The target was a DUF192 domain-containing protein from Anaerolineaceae, and the sequence used may represent a single domain of it.

Target sequence: MLVRVINHTHPYSPWITAKYCDRFFCRLKGLMFSSALDEKEGLLLVEAGDSRIGASIHMLFMRFDIGAVWINSSMKVVDQKLAHRWQSNLMPSAPAKYILEVHPSQLKNFHIGDEISFEPL

Its binding site combined the helical residues F24, F25, L28 and K29 with the loop residues M32, F33, H58, L60, F61, M62, R63, R85 and W86, giving a largely hydrophobic surface with several positive charges. The starting design was a three-helix minibinder of 67 residues.

Starting sequence: NFDDDIKKLAKKFFKLVKKLMKEGGSAEEKDKVIKLLEKRAKELAKKYGVEEDEVIEKFLKEYMKLQ

The two are predicted to dock like this:
Amino acid sequence: MLVRVINHTHPYSPWITAKYCDRFFCRLKGLMFSSALDEKEGLLLVEAGDSRIGASIHMLFMRFDIGAVWINSSMKVVDQKLAHRWQSNLMPSAPAKYILEVHPSQLKNFHIGDEISFEPL
Amino acid sequence: NFDDDIKKLAKKFFKLVKKLMKEGGSAEEKDKVIKLLEKRAKELAKKYGVEEDEVIEKFLKEYMKLQ
Repeated sequence: MLVRVINHTHPYSPWITAKYCDRFFCRLKGLMFSSALDEKEGLLLVEAGDSRIGASIHMLFMRFDIGAVWINSSMKVVDQKLAHRWQSNLMPSAPAKYILEVHPSQLKNFHIGDEISFEPL
Repeated sequence: NFDDDIKKLAKKFFKLVKKLMKEGGSAEEKDKVIKLLEKRAKELAKKYGVEEDEVIEKFLKEYMKLQ
């Protein structure tokens, strides 16, 4: 399933189309073996609820760096970091339910406190 | 059998990655590990007549048990 990621706080930011990834194996595989991530594409990892540990990600077996954007259950951005390929256990500074993985160039378009929504396509 | 081959592959790559990360693997060495895993996953998929994604999912499940 694909979703459109909308940043209501910065409505002129380009929309990102993300794969909705709410199953264990989908989250575990992530972007492994992908050759690249387009600037307008992403992967949305969905956890059961707000957690720092549950929202942690790994970058093992990755070919490229990504931008990681953590969003809580209230749809607010709580953290964002550049995730380096092969970096282990990258954890958000606050509890999150969603991890949006995007091209690093998109990190500038997300700030802590931004209001986000995901629209099914 | 398929399950045994997956477990063997997971143990092999766990040791390989652990050594690579401990010794400060270069970007080139990491890319070679990714390519090798892809190649072995394709070989197992062909050998047992299954999808590559099934091989990868079972590999990752076994790999994570070794953590």

Nothing was tested at the bench: all structures and effects on binding were computed. Each mutant was made from the best design so far, termed the baseline, and compared with it.

Changing L to R at position 20, in helix 1, likely made the design a looser binder. The leucine had rested against target W86, whereas the arginine mutant could not be placed on the target with confidence. The loss of a nonpolar contact, or a new positive charge near a basic site, may have been responsible, but the uncertain structure left this open. The starting design remained the baseline.

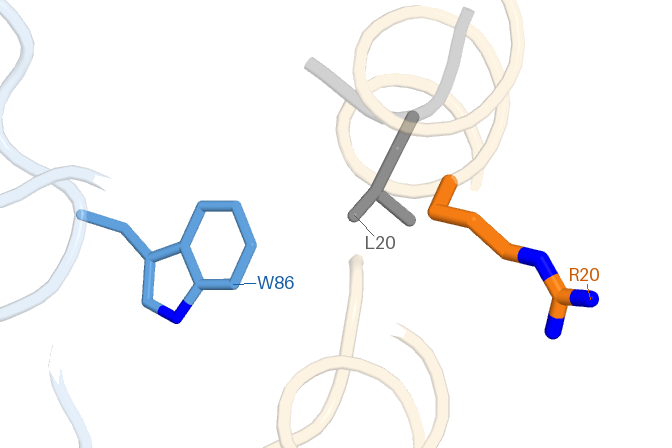
L to R at binder position 20 beside target W86, with the old side chain gray, the new one orange and the target residue blue. Throughout, dashed lines are the polar contacts of just the one model drawn; some don't hold up in repeat predictions, and the text doesn't count them.

The mutant with K to D at position 35, in helix 2, had higher predicted affinity than the baseline. The lysine had only grazed target R63, while the aspartate formed a salt bridge with it. Replacing a like charge with an opposite one plausibly turned repulsion into attraction, complementing the bridge that binder E38 made to the same arginine in the starting design. D35 was carried forward.

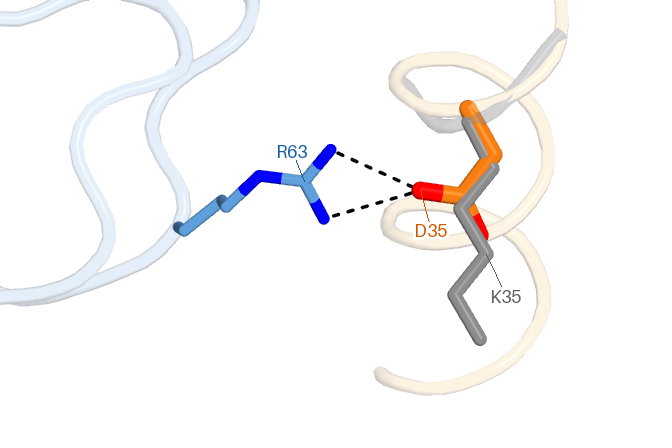
K to D at binder position 35, with target R63.

Changing V to I at position 17, in helix 1, was a probable impairment. Both side chains lay against target F61 and W86, but in the mutant binder L20 lost its contact with W86. The extra methylene may have crowded a space that valine already filled, shifting the helix against the aromatic pair. V17 was retained.

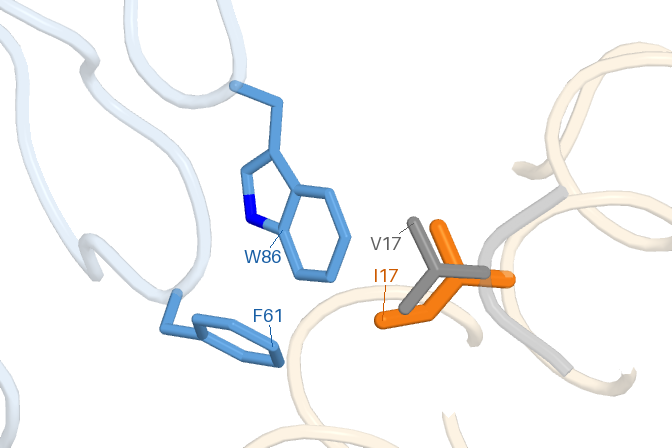
V to I at binder position 17, with target F61 and W86.

Substituting Y to T at position 63, in helix 3, produced looser modelled binding. The tyrosine ring had met target F61, whereas threonine made no consistent contact with the target. A short, polar side chain presumably could neither span the gap nor replace the broad face of a ring. The change was discarded.

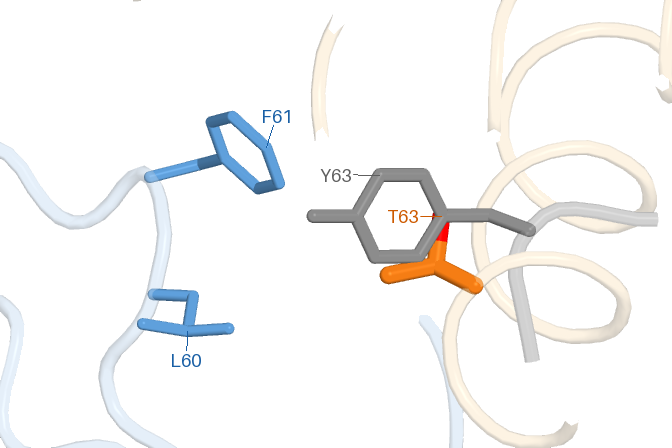
Y to T at binder position 63, with target L60 and F61.

Two changes in helix 3, F to L at position 59 and L to S at position 60, together likely loosened binding. Position 59 lost its contact with target F61. Position 60, which had reached target L28, K29 and M32, kept only L28. Binder D53, I56 and M64 gained contacts with target K29, L28 and F24, respectively, but these apparently did not make up for the lost hydrophobic bulk. The cost could not be assigned to either change alone, and neither was kept.

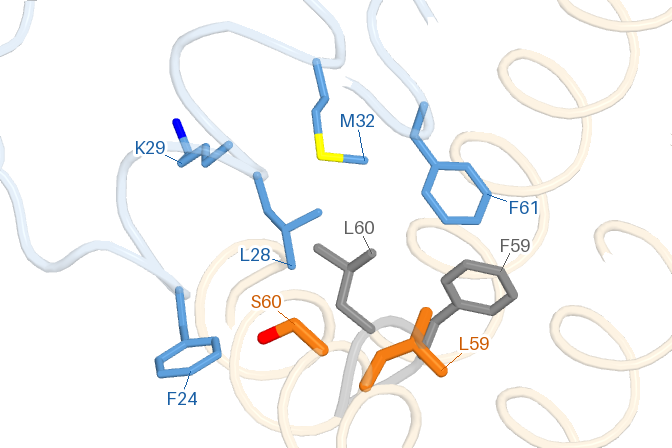
F to L at binder position 59 and L to S at position 60, with target F24, L28, K29, M32 and F61.

For I to L at position 34, in helix 2, computed affinity was lower than that of the baseline. Isoleucine had sat among target F33, F61, M62, R63 and W86. Leucine kept these neighbors except M62, and binder L60 gained a contact with target F61. Because the two side chains are isomers, the result suggested that shape mattered here as well as hydrophobicity. I34 stayed in place.

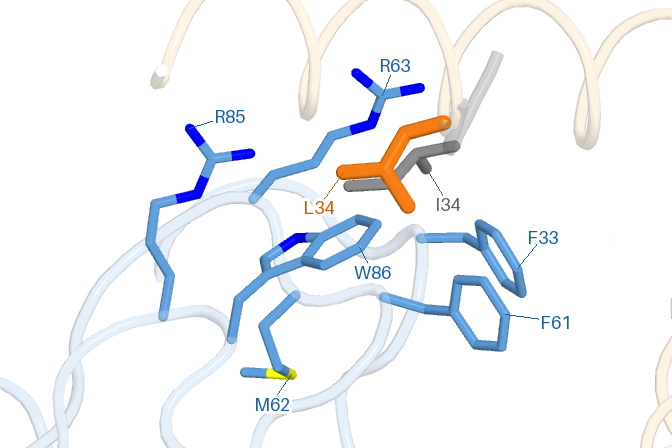
I to L at binder position 34, with target F33, F61, M62, R63, R85 and W86.

Changing K to R at position 30, in helix 2, probably impaired binding. Arginine leaned on target W86 as lysine had, and binder I56 gained a contact with target K29, but binder L20 and V33 both lost touch with W86. Since the charge was unchanged, the bulkier guanidinium group may have disturbed the arrangement around the tryptophan. The lysine was kept.

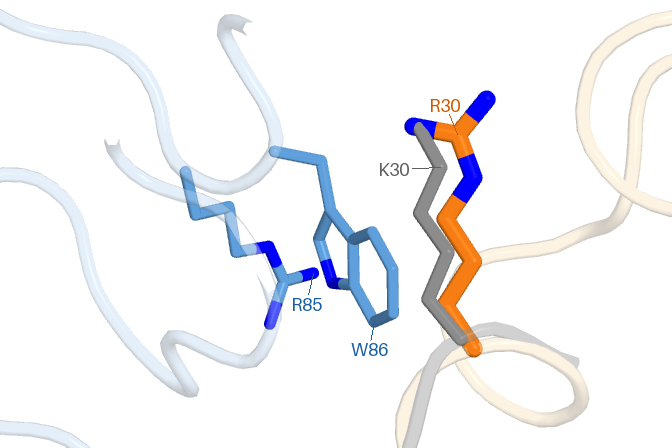
K to R at binder position 30, with target R85 and W86.

Replacing K with M at position 61, in helix 3, gave predicted binding roughly equivalent to the baseline. The lysine had brushed target F24 and L28, while methionine packed against F24 and F25. A nonpolar chain suited these rings chemically, yet the added contact brought no evident benefit, perhaps because it lay at the margin of the interface. The baseline was unchanged.

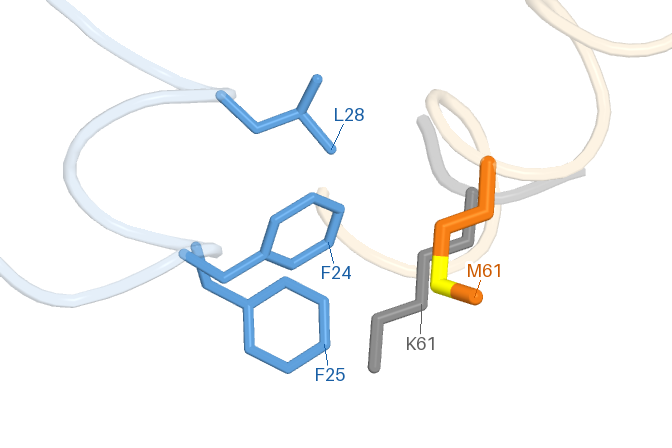
K to M at binder position 61, with target F24, F25 and L28.

Changing V to W at position 33, in helix 2, likely weakened the binder's hold. Valine had touched target W86, but the much larger tryptophan found no stable partner on the target. Its rigid ring system was probably too big for the space beside W86. The change was not adopted.

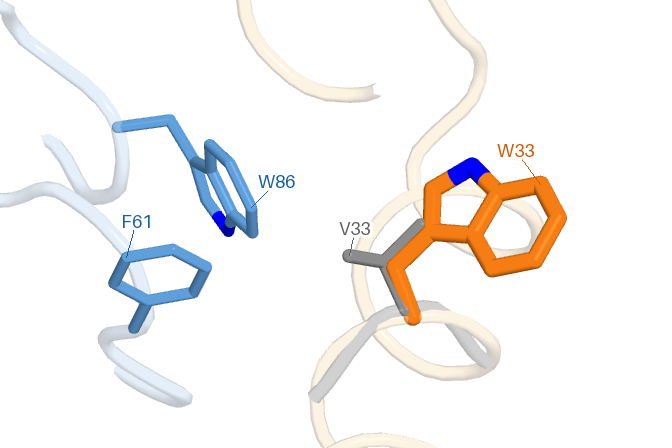
V to W at binder position 33, with target F61 and W86.

The mutant carrying Y to V at position 63 had lower predicted affinity. Tyrosine had lain against target F61, and with valine no reliable bound arrangement was obtained, so the new contacts could not be assessed. Taken with the threonine mutant, this suggested that the missing ring, more than the polarity of its replacement, was the problem. Tyrosine again stayed.

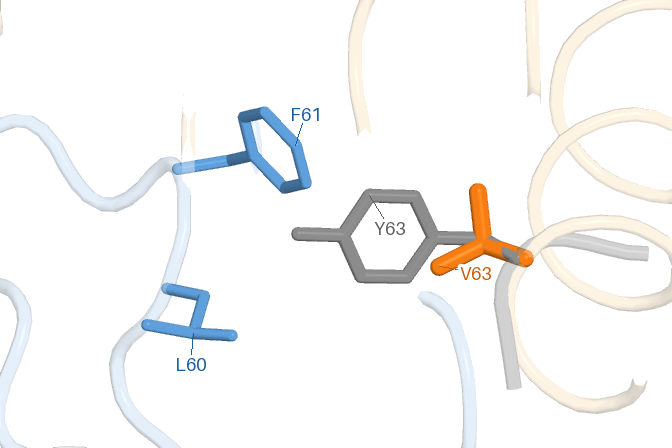
Y to V at binder position 63, with target L60 and F61.

Changing L to Y at position 37, in helix 2, was a probable improvement. Leucine had contacted target F33 and F61, whereas tyrosine contacted only F33. Binder I56 picked up target K29, and binder E38 lost its contact with target F33. Pairing of the tyrosine with the F33 ring may have helped, but the contacts did not clearly explain the gain. Y37 entered the baseline.

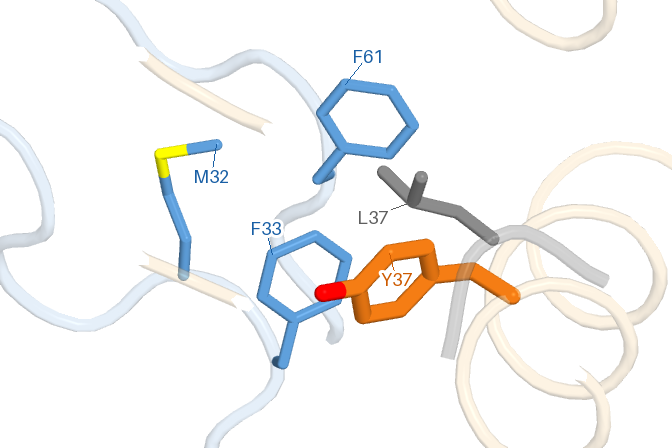
L to Y at binder position 37, with target M32, F33 and F61.

Substituting A to N at position 27, in helix 2, produced tighter binding in the prediction. Both residues made only glancing contact with target R85. A polar amide is a reasonable neighbor for an arginine, but no new interaction appeared to account for the result. N27 was carried forward.

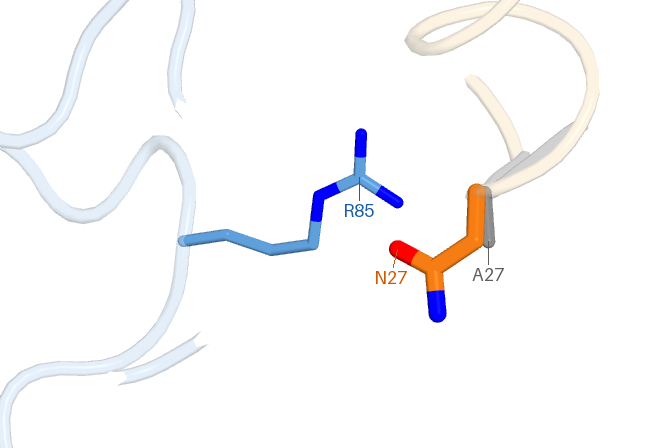
A to N at binder position 27, with target R85.

Changing K to D at position 46, in helix 2, likely left binding neither tighter nor looser. Neither side chain engaged the target in any lasting way. The contrast with the same charge reversal at position 35 suggested that an acidic residue helped when it had a basic partner within reach. K46 was retained.

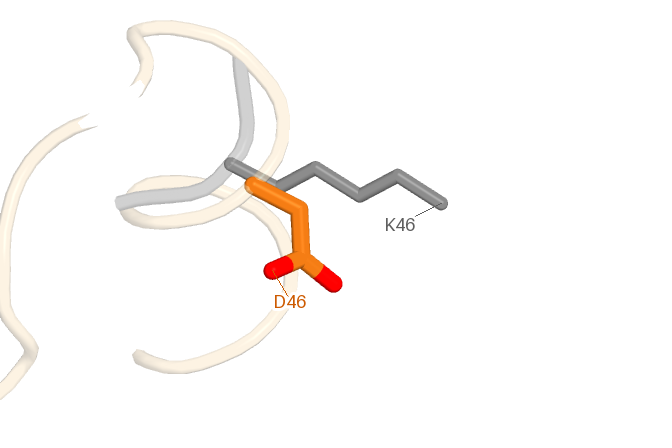
K to D at binder position 46, with no target residue close enough to be drawn.

With I to N at position 34, modelled affinity fell below the baseline. Isoleucine had been nestled against target F61, M62, R63 and W86. Asparagine still touched R63 and W86, and it hydrogen-bonded to the F61 backbone, to R85 and W86, and through its own backbone to R63. Binder F13 and M21 also gained contacts with target F61 and L60, respectively. The new bonds probably did not repay the cost of stripping water from an amide and losing nonpolar packing. As with leucine, the fit of isoleucine was apparently not reproduced, and the change was dropped.

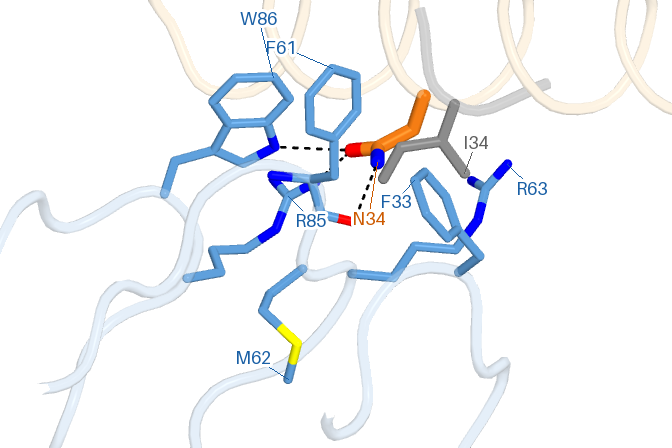
I to N at binder position 34, with target F33, F61, M62, R63, R85 and W86.

The combination of K to E at position 12, V to I at position 33, Y to T at position 37 and K to V at position 61 was a probable improvement. Position 12, in helix 1, stayed clear of the target. I33 kept the contact with target W86, T37 kept that with target F33, and V61 only skimmed target F24, F25 and L28. Binder E38 regained target F33 and binder M64 reached target H58, while binder L20 lost W86.

Removing two lysines and adding a glutamate may have suited the basic site, but no single change could be credited. The result did indicate that neither a ring at position 37 nor the L20 contact was indispensable. All four changes were carried forward.

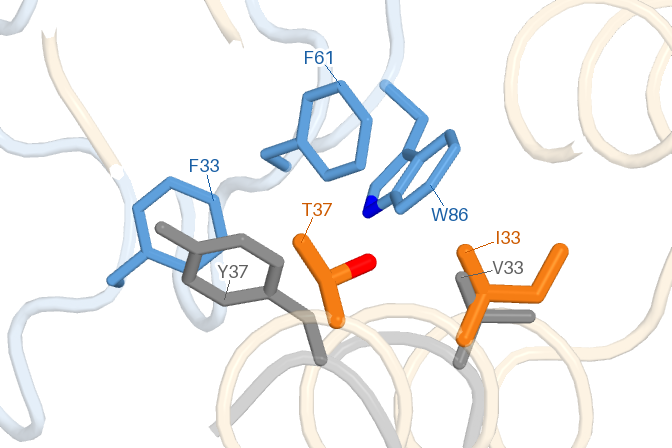
V to I at binder position 33 and Y to T at position 37, with target F33, F61 and W86.

Changing F to I at position 13, in helix 1, together with Y to F at position 63, produced tighter predicted binding. F13 had lacked a persistent target contact, whereas I13 reached target F61. F63 preserved the ring contact with F61 without the tyrosine hydroxyl. Binder L60 also came to touch F61, and binder I34 lost target M62. A fuller nonpolar enclosure of F61 was a plausible explanation, although the two contributions were not separated. Both changes were kept.

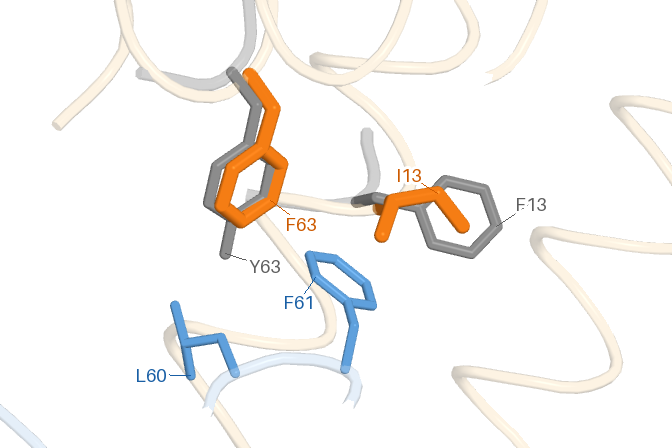
F to I at binder position 13 and Y to F at position 63, with target L60 and F61.

This mutant was the best design overall, with far better predicted binding than the start and a confidently modelled interface. It differed from the start at E12, I13, N27, I33, D35, T37, V61 and F63.

Final sequence: NFDDDIKKLAKEIFKLVKKLMKEGGSNEEKDKIIDLTEKRAKELAKKYGVEEDEVIEKFLVEFMKLQ

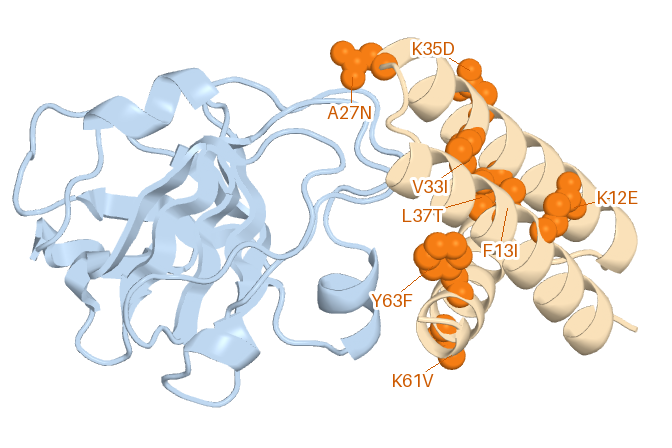
The final complex, with the target pale blue, the binder pale orange and the side chains that differ from the start shown as orange spheres.

The predictions favored a binder that surrounded the target's aromatic residues with closely fitted nonpolar side chains. Target F61 was enclosed by binder I13, V17, I34, F59, L60 and F63, and target W86 by binder V17, K30, I33 and I34. Binder L60 also covered target L28, K29, M32 and F33. The preferred side chains were valine at 17, lysine at 30, a compact branched residue at 33, isoleucine at 34 and an aromatic ring at 63, while position 37 accepted either tyrosine or threonine against target F33. Acidic residues suited positions that faced a positive charge, with binder D35 and E38 paired to target R63, D31 to R85 and D53 to K29.

The predictions disfavored the larger side chains tried around target W86 at binder positions 17, 20, 30 and 33, leucine or asparagine at 34, small residues at 63, and shrinking 59 and 60 together. Extra hydrophobic contact at position 61 and negative charge at the distant position 46 offered no predicted advantage on their own.